# Mutating a nanobody against an NlpC/P60 protein

An aspartate on a loop is the most distinctive residue of this site, an acidic group beside a stretch of methionines, alanines and other nonpolar side chains. It belongs to the target, an NlpC/P60 domain-containing protein from Propionibacteriaceae. Every structure and binding effect described here was predicted by computation, and none was measured.

Target sequence: MAENIAPGQLPAASVEEAMAKAASMTGNWGYQNMCLSLVATFYGYTSAGEVGAQQAAATISAAGQMHTDLTNIPVGALIWYDGTPVGNPYGHVAMYAGDGMVFSNGAPTGVGLIPLHEPADGWGEPIIGWSSVWLPTATK

Starting nanobody: QVQLQESGGGLVQAGGSLRLSCAASGSILSTDLMGWYRQAPGKQREFVAISFATRRIYAGSVKGRFTISRDNAKNTVYLQMNSLEPEDTAVYYCNVLTRRGNYWGQGTQVTVSA

The two are predicted to dock like this:
């Protein structure tokens, strides 16, 4: 079931479409520092709003929609990472691709397919949890 | 570092089948993405199918007719294309995405005649 998504009433793309979009964007360097915009693009949105991933994750947690059990993450889920330990006020978000992998910017190839735990183990940004598609929007 | 060689394209009548192959040189993990895209004249390149680890994802227009498979020991990905239609006519490109790079083949032409 979809959670709250941006006003403007376009439904999120299917997980299959989001996965295909993510695959088509691998190697793209235009999304550095734009991780929330990137995952919004996977799901067919043109804007993710003005918040960063850290603030979006806090909003999702406050709404009771952040899941911390990592044993059965659905493909297409958004994975949220805490930037605080490394002084990154924007945090990080990626899309779960299954089999322990995520589509993410910040990979050596720009947008890439990397291990779920790589932002924690390699960048120092621990996993906060996962959610279904939840993309805060600016009012318009 | 990764070089790709597609084969198996050609001319086939509608309703027929073709099997594309793409052999990759270099180090490829089972979790690395291998897949197929296509481009018809005057159109943007479009997703056909990808495989990584245990997952296989298909474009809606080919689901049920095309099957992607992979032989990790040979670093080779295949696309079995059944029930071909004239609208499947395109150059088919092999794609490999690793943590080190995003690699594309030169393409193989598939032409489906009525």
């Amino acid at each position: 079931m979809a959670e709250n998504i941006a006003p403007g009433q376009l439904p999120a793309a299917s997980v299959e479409e989001a996965m295909a979009k993510a695959a088509s964007m691998t190697g793209n360097w235009g999304y550095q520092n734009m991780c929330l915009s990137l995952v919004a693009t996977f799901y067919g949105y043109t804007s993710a709003g003005e918040v960063g991933a850290q603030q979006a994750a806090a909003t999702i947690s406050a709404a009771g929609q952040m899941h911390t059990d990592l044993t059965n993450i659905p493909v297409g889920a958004l994975i949220w990472y805490d930037g605080t330990p490394v002084g990154n006020p924007y945090g990080h978000v990626a899309m779960y691709a299954g089999d322990g992998m995520v589509f993410s910017n910040g990979a050596p190839t720009g947008v890439g397919l990397i291990p779920l735990h790589e932002p924690a183990d390699g960048w120092g940004e621990p996993i906060i949890g996962w959610s279904s598609v939840w993309l805060p929007t600016a009012t318009k | 570092q990764v070089q790709l060689q597609e084969s198996g394209g050609g001319l086939v009548q509608a309703g027929g089948s073709l099997r594309l192959s793409c052999a990759a040189s270099g180090s490829i993990l089972s979790t690395d993405l291998m897949g197929w895209y296509r481009q018809a004249p005057g159109k943007q390149r479009e997703f056909v199918a990808i495989s990584f680890a245990t997952r296989r994802i298909y474009a809606g227009s080919v689901k049920g007719r095309f099957t992607i498979s992979r032989d990790n020991a040979k670093n080779t990905v295949y696309l079995q294309m059944n029930s071909l239609e004239p609208e499947d006519t395109a150059v088919y490109y092999c794609n490999v995405l690793t943590r080190r790079g995003n690699y594309w083949g030169q393409g193989t032409q598939v032409t489906v005649s009525a």

Numbering runs sequentially along each chain and follows no antibody scheme. In the starting model, the binder's CDR2 lay against that aspartate, Asp99, and a nearby nonpolar patch. CDR3 reached the target's Thr26 and Pro115, while framework Phe47 and Lys63 met the target's helical Ala20 and Glu16. Each mutant was made from the best design so far and compared with it.

## Ala53 to Tyr

The binder's Ala53, in CDR2, rested against the target's Asp99. Bearing tyrosine there, the binder was predicted to bind less strongly, and the mutation was dropped. No reliable pose emerged, perhaps because a ring needs more room than this position offers.

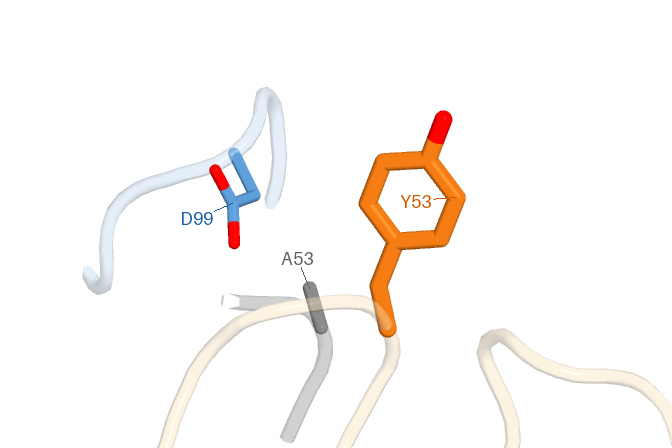
Ala53 to Tyr beside the target's Asp99, with the old side chain gray, the new one orange and target residues blue. The close-ups each come from a single predicted structure, whose polar contacts are dashed; the text counts only contacts that most of the models share.

## Leu97 to Val

The binder's Leu97, in CDR3, touched the target's Thr26. Against the best design so far, valine kept predicted affinity near baseline and was not adopted. It touched the target's Thr109 instead, apparently trading one small contact for another.

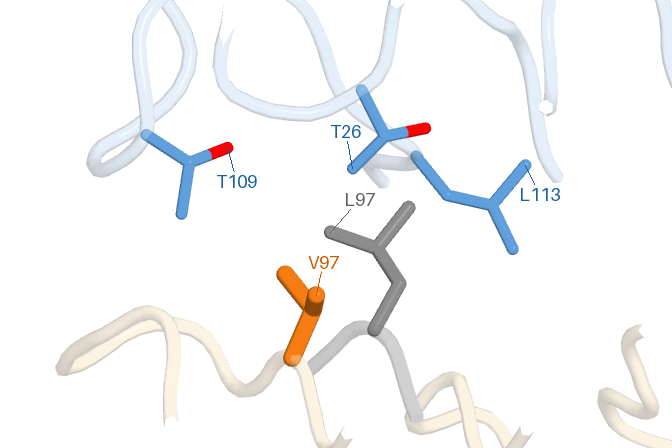
Leu97 to Val with the target's Thr26, Thr109 and Leu113.

## Thr54 to Phe

The binder's Thr54, in CDR2, lay against the target's Asp99 and hydrogen-bonded to it through both backbone and side chain. With phenylalanine introduced, predicted affinity was compromised, so threonine stayed. The complex could not be modeled confidently. Phenylalanine has no hydroxyl to offer a carboxylate, which may explain the loss.

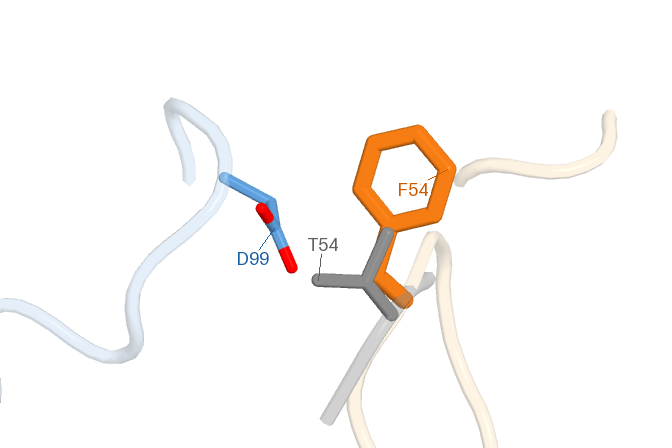
Thr54 to Phe beside the target's Asp99.

## Phe52 to Tyr

The binder's Phe52, in CDR2, sat against the target's Met19, Ala97 and Leu113. The tyrosine mutant was predicted to enhance affinity and became the best design so far. Its ring kept Ala97 and Leu113 and met the target's Phe103 in place of Met19, and it gained a hydrogen bond to the Ala97 backbone. The hydroxyl probably added a polar anchor while the ring went on covering nonpolar surface.

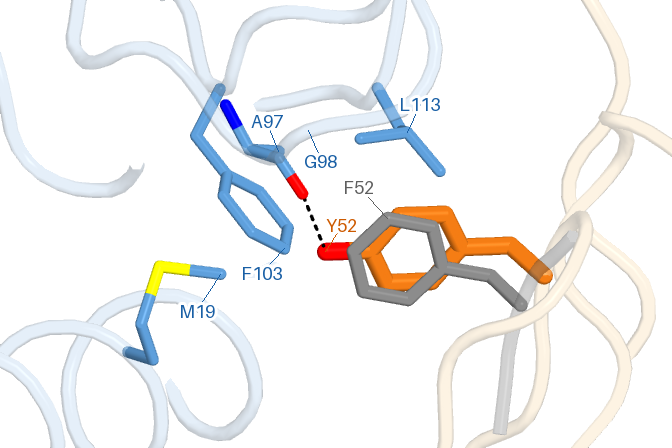
Phe52 to Tyr among the target's Met19, Ala97, Gly98, Phe103 and Leu113.

## Ile57 to Trp

The binder's Ile57, in CDR2, contacted the target's Met19, Ala20 and Phe103. Tryptophan was evaluated there, and the prediction was strongly unfavorable, so isoleucine remained. The mutant had no dependable placement. The large indole may not have fitted with the surrounding residues as they then stood.

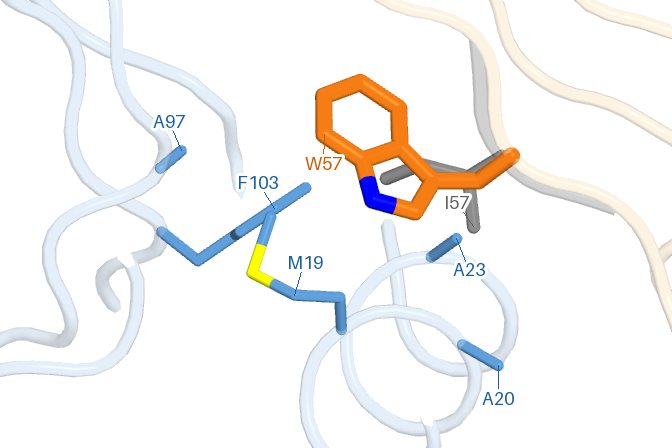
Ile57 to Trp, overlaid on the earlier design's pose, near the target's Met19, Ala20, Ala23 and Phe103.

## Thr31 to Asn, Ile57 to Glu and Thr98 to Leu

The binder's Thr31, in CDR1, touched the target's Met101, Ile57 covered the nonpolar patch at Met19, and Thr98, in CDR3, grazed the target's Thr109. When these mutations were modeled together, the complex was greatly destabilized, and all were discarded. Its geometry was uncertain. Placing glutamate on nonpolar surface near the target's Glu16 could be costly, but its effect was not isolated.

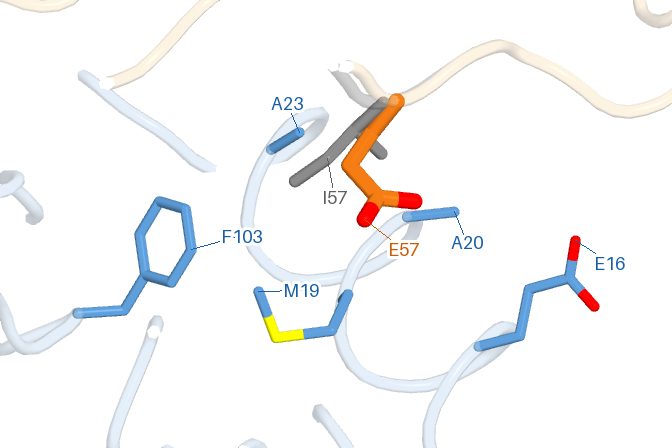
Ile57 to Glu, overlaid on the earlier design's pose, near the target's Glu16, Met19, Ala20 and Phe103.

## Thr54 to Arg

The binder's Thr54 still hydrogen-bonded to the target's Asp99. Bearing arginine, the binder was predicted to bind far less strongly, and the mutant was set aside. No convincing pose formed, although arginine is a natural partner for aspartate. The binder's neighboring Arg55 may have crowded or repelled it.

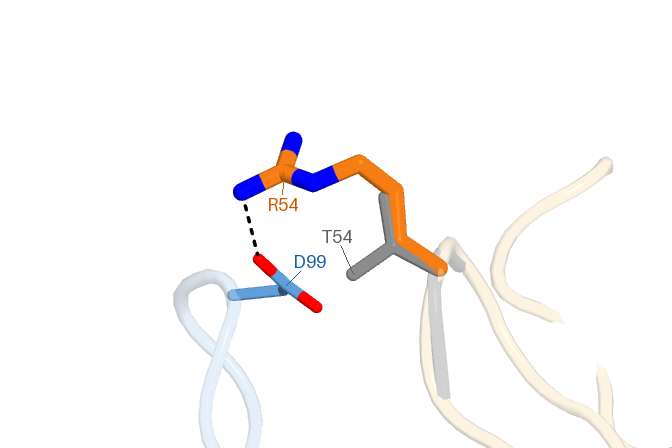
Thr54 to Arg beside the target's Asp99.

## Ala53 to Arg, Arg55 to Tyr and Thr98 to Phe

The binder's Ala53 touched the target's Asp99, and Thr98 brushed the target's Thr109. The binder's Arg55, in CDR2, lay on the target's Gly98 and hydrogen-bonded to the Ala97 backbone. Together, the mutations lowered predicted affinity far below that of the best design so far and were not kept. The binder could not be placed with confidence. Added bulk at position 53 was again a suspect, though any of the changes could have contributed.

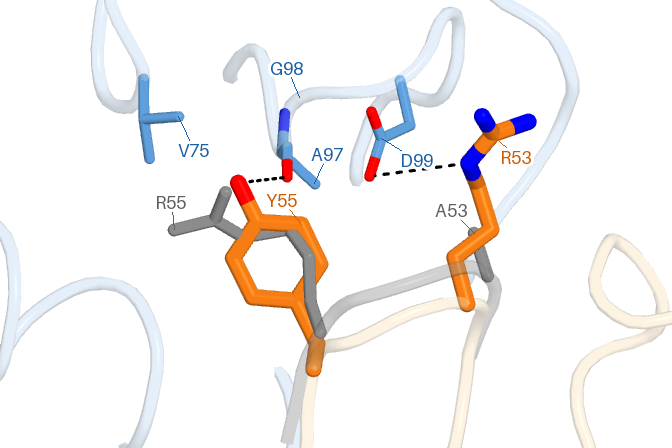
Arg55 to Tyr and Ala53 to Arg near the target's Val75, Ala97, Gly98 and Asp99.

## Thr54 to Arg, Arg55 to Gln and Leu97 to Gln

The binder's Thr54 and Arg55 held the target's Ala97 to Asp99 stretch, while Leu97 now touched the target's Thr26, Thr109 and Gly112. With these mutations introduced, predicted affinity improved, and this became the best design so far.

Arg54 kept the backbone hydrogen bond to the target's Asp99 and added a salt bridge, while Gln55 hydrogen-bonded to the same aspartate. Gln97 hydrogen-bonded to the target's Thr26 and touched Thr109. Elsewhere, the binder's Leu33 reached the target's Leu113, while its Thr31 and Arg99 lost the target's Met101 and Pro115, respectively. Since Arg54 had fared badly alone, it evidently depended on its companions, plausibly on removal of the adjacent positive charge.

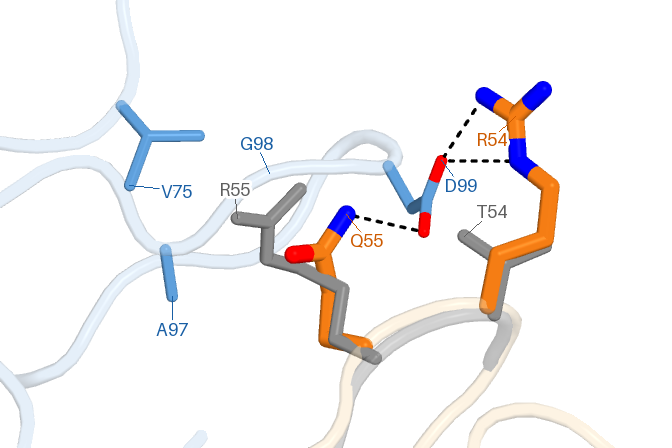
Arg55 to Gln and Thr54 to Arg near the target's Val75, Ala97, Gly98 and Asp99.

## Ile57 to Trp with Arg54, Gln55 and Gln97

In this background, the binder's Ile57 still touched the target's Met19, Ala20 and Phe103. Tryptophan was predicted to reduce affinity sharply and was not carried forward. The pose was again unreliable, suggesting that the new polar contacts had not helped accommodate the ring.

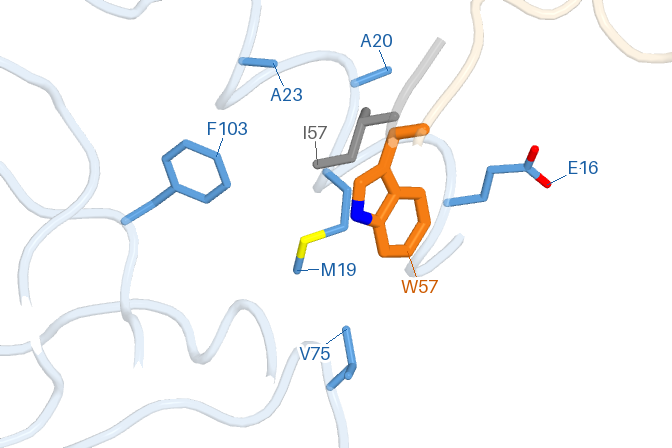
Ile57 to Trp near the target's Glu16, Met19, Ala20, Ala23, Val75 and Phe103.

## Ile50 to Thr, Tyr52 to His and Asn102 to Ser

The binder's Ile50, in CDR2, rested on the target's Ala23. Tyr52 bonded to the target's Ala97 backbone and touched Leu113, and Asn102, in CDR3, met the target's Thr109. The computed verdict on this set was strongly unfavorable, and it was dropped. No trustworthy complex resulted. Smaller, more polar residues at 50 and 52 may have covered the nonpolar patch poorly, although neither was tested alone.

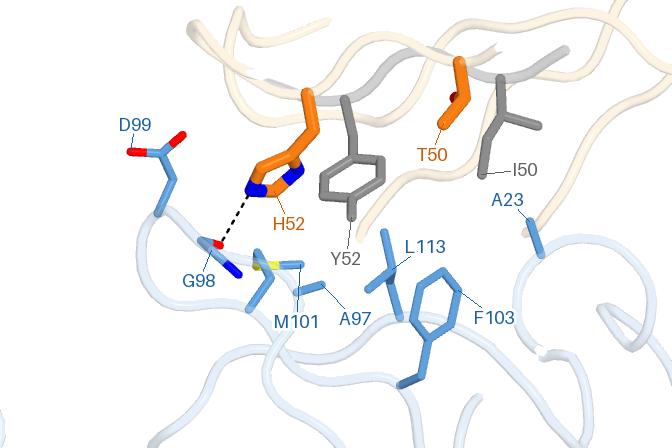
Tyr52 to His and Ile50 to Thr near the target's Ala23, Ala97, Met101, Phe103 and Leu113.

## Leu33 to Met

The binder's Leu33, in CDR1, touched the target's Leu113. When methionine was modeled, the complex was stabilized, making this the best design so far. Met33 touched the same leucine, so the contacts did not explain the gain. Its flexible, unbranched chain may simply have fitted more easily.

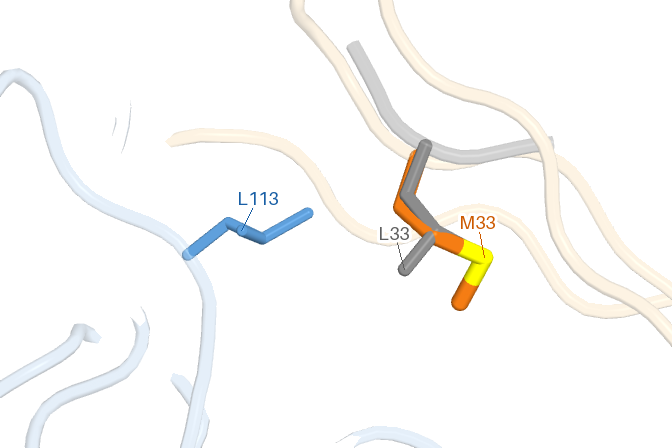
Leu33 to Met beside the target's Leu113.

## Leu29 to Ser

The binder's Leu29, in CDR1, had no lasting contact with the target. Bearing serine, the binder was predicted to bind about as strongly, and leucine was retained. Serine also stayed clear of the target, as expected for a position outside the interface.

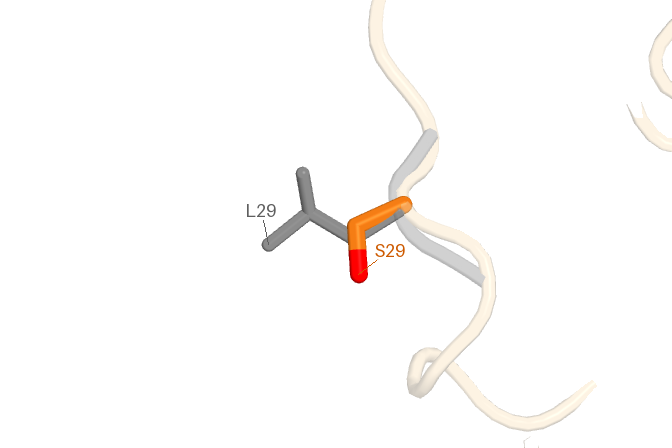
Leu29 to Ser, with no target residue close enough to be drawn.

## Ile50 to Arg, Tyr52 to Phe and Arg99 to Pro

The binder's Ile50 touched the target's Ala23, while Tyr52 bonded to the target's Ala97 backbone and lay against Met101 and Leu113. The binder's Arg99, in CDR3, only skimmed the target's Pro108. These mutations took predicted affinity far below baseline and were discarded. The binding mode was left unresolved. Losing the tyrosine hydroxyl probably hurt, but a charge against alanine or a proline constraining CDR3 might also have done so.

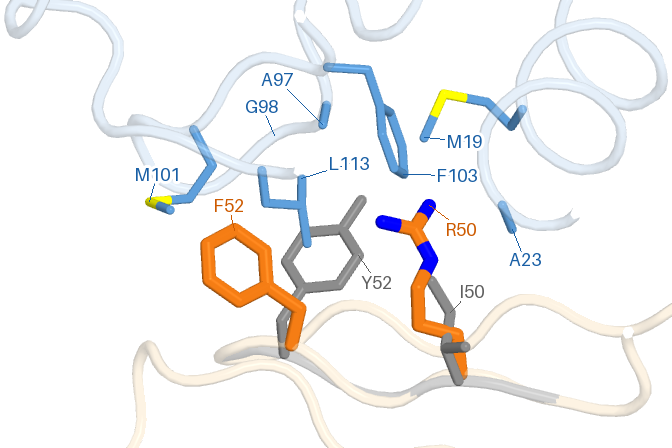
Tyr52 to Phe and Ile50 to Arg, overlaid on the earlier design's pose, near the target's Met19, Ala23, Ala97 and Leu113.

## Ala53 to Gly, Ile57 to Trp and Arg99 to Leu

The binder's Ala53 touched the target's Asp99, Ile57 met the target's Met19 and Ala23, and Arg99 made only glancing contact with the target's Pro108. Introduced together, the mutations improved predicted affinity and gave a new best design so far.

Trp57 spread across the target's Glu16, Met19 and Val75, while Gly53 scarcely touched Asp99. Leu99 nestled against the target's Pro108, Ile114 and Pro115, a nonpolar surface suited to leucine. The binder's Gln97 gained contact with the target's Leu113 as Met33 lost it.

Tryptophan had twice been predicted to weaken binding as a single mutation. Glycine may have let CDR2 adjust around it, or Leu99 or the inherited Met33 may have compensated. No mutant separated these possibilities.

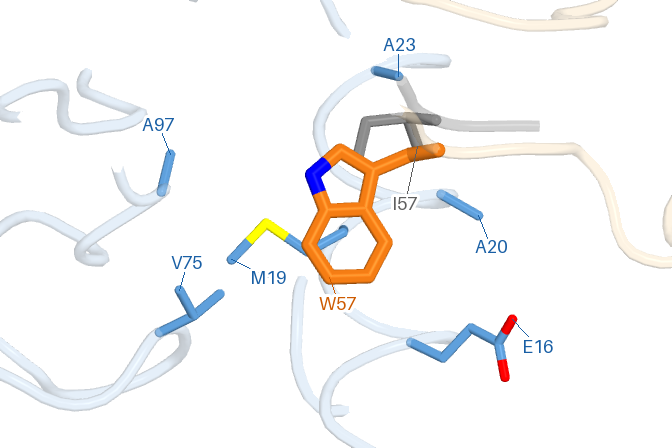
Ile57 to Trp among the target's Glu16, Met19, Ala20, Ala23, Val75 and Ala97.

## Arg54 to Lys

The binder's Arg54 held the target's Asp99 by a backbone hydrogen bond and a salt bridge. The lysine mutant was predicted to be roughly affinity-neutral, so arginine stayed. Lys54 kept the backbone bond without the salt bridge, and the binder's Gln97 picked up the target's Thr26. The salt bridge therefore seemed dispensable in this setting.

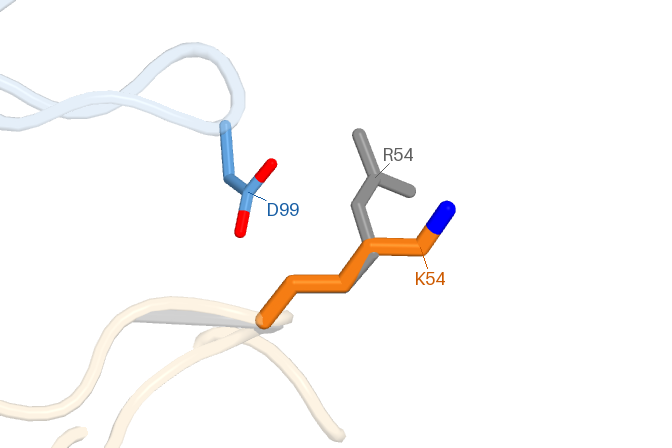
Arg54 to Lys beside the target's Asp99.

## Asn102 to Tyr

The binder's Asn102 lay against the target's Thr109. Tyrosine was evaluated, the prediction was about neutral, and it was not adopted. Tyr102 kept Thr109, touched the target's Thr26 and Gly27, and hydrogen-bonded to the Thr26 backbone. The binder's Leu99 lost the target's Pro108, which may have offset those additions.

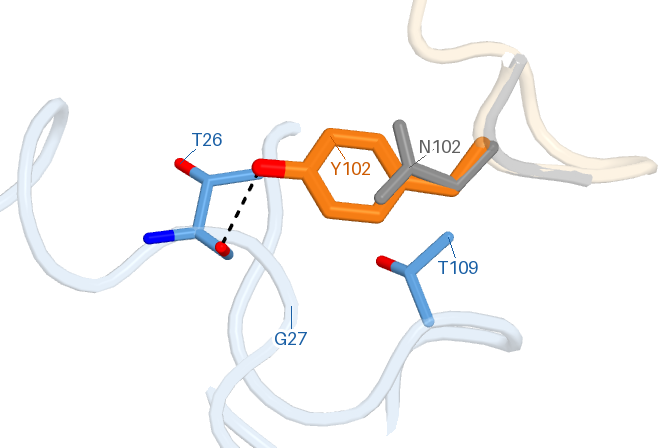
Asn102 to Tyr near the target's Thr26, Gly27 and Thr109.

## Gln55 to Asn, Thr98 to Phe and Gly101 to Thr

The binder's Gln55 touched the target's Gly98 and hydrogen-bonded to Asp99. In CDR3, Thr98 had no persistent contact, and Gly101 just brushed the target's Thr109. When this mutant was modeled, the complex was severely destabilized, and the mutations were dropped. No credible pose was found. The shorter asparagine may have fallen short of Asp99, or the bulkier residues may have reshaped CDR3.

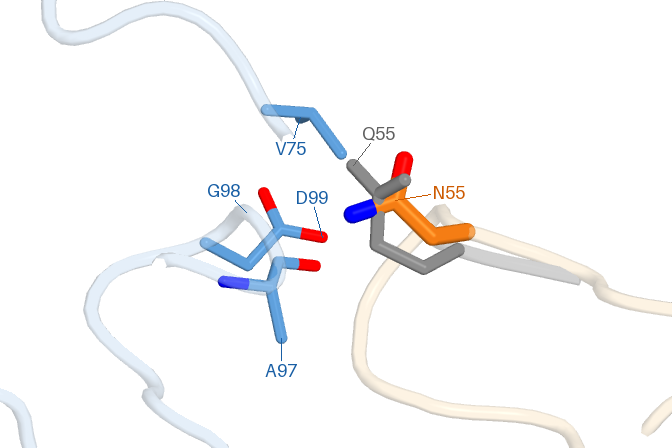
Gln55 to Asn, overlaid on the earlier design's pose, near the target's Val75, Ala97, Gly98 and Asp99.

## The best design

The best design overall carried Met33, Tyr52, Gly53, Arg54, Gln55, Trp57, Gln97 and Leu99. It was predicted to bind far better than the starting nanobody, and its interface was modeled with confidence.

Final nanobody: QVQLQESGGGLVQAGGSLRLSCAASGSILSTDMMGWYRQAPGKQREFVAISYGRQRWYAGSVKGRFTISRDNAKNTVYLQMNSLEPEDTAVYYCNVQTLRGNYWGQGTQVTVSA

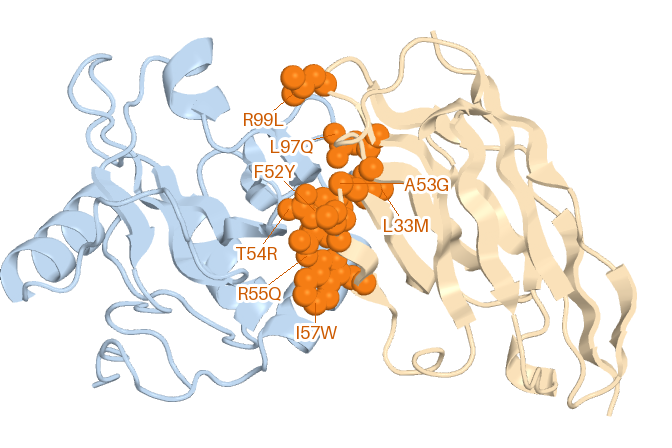
The whole final complex, with the target pale blue, the binder pale orange and side chains that differ from the start as orange spheres.

## What this target wants from a binder

The predictions favored an interface centered on CDR2. The binder's Tyr52 covered the target's Met101 and Leu113 while bonding to the Ala97 backbone. The target's Asp99 suited hydrogen-bond donors, namely the backbone at binder position 54 and glutamine at 55, with a small residue at 53. Arginine and lysine served about equally at 54.

Around this center, the models favored nonpolar side chains: Ile50 on the target's Ala23, Trp57 on its Met19 and Val75, and Leu99 on its Pro108, Ile114 and Pro115. Methionine was preferred to leucine at binder position 33, and Gln97 bonded to the target's Leu113 backbone. The framework held the target's helix, with Phe47 on Ala20, Ala23 and Ser24, Tyr37 bonding to the Ala23 backbone, and Lys63 pairing with Glu16.

The predictions disfavored bulk at binder position 53, phenylalanine at 54, and combinations that put charge at 50 or 57 or enlarged Thr98. Above all, they favored judging residues in context, because Arg54 and Trp57 were each predicted to harm binding when introduced alone, yet both belonged to the best design.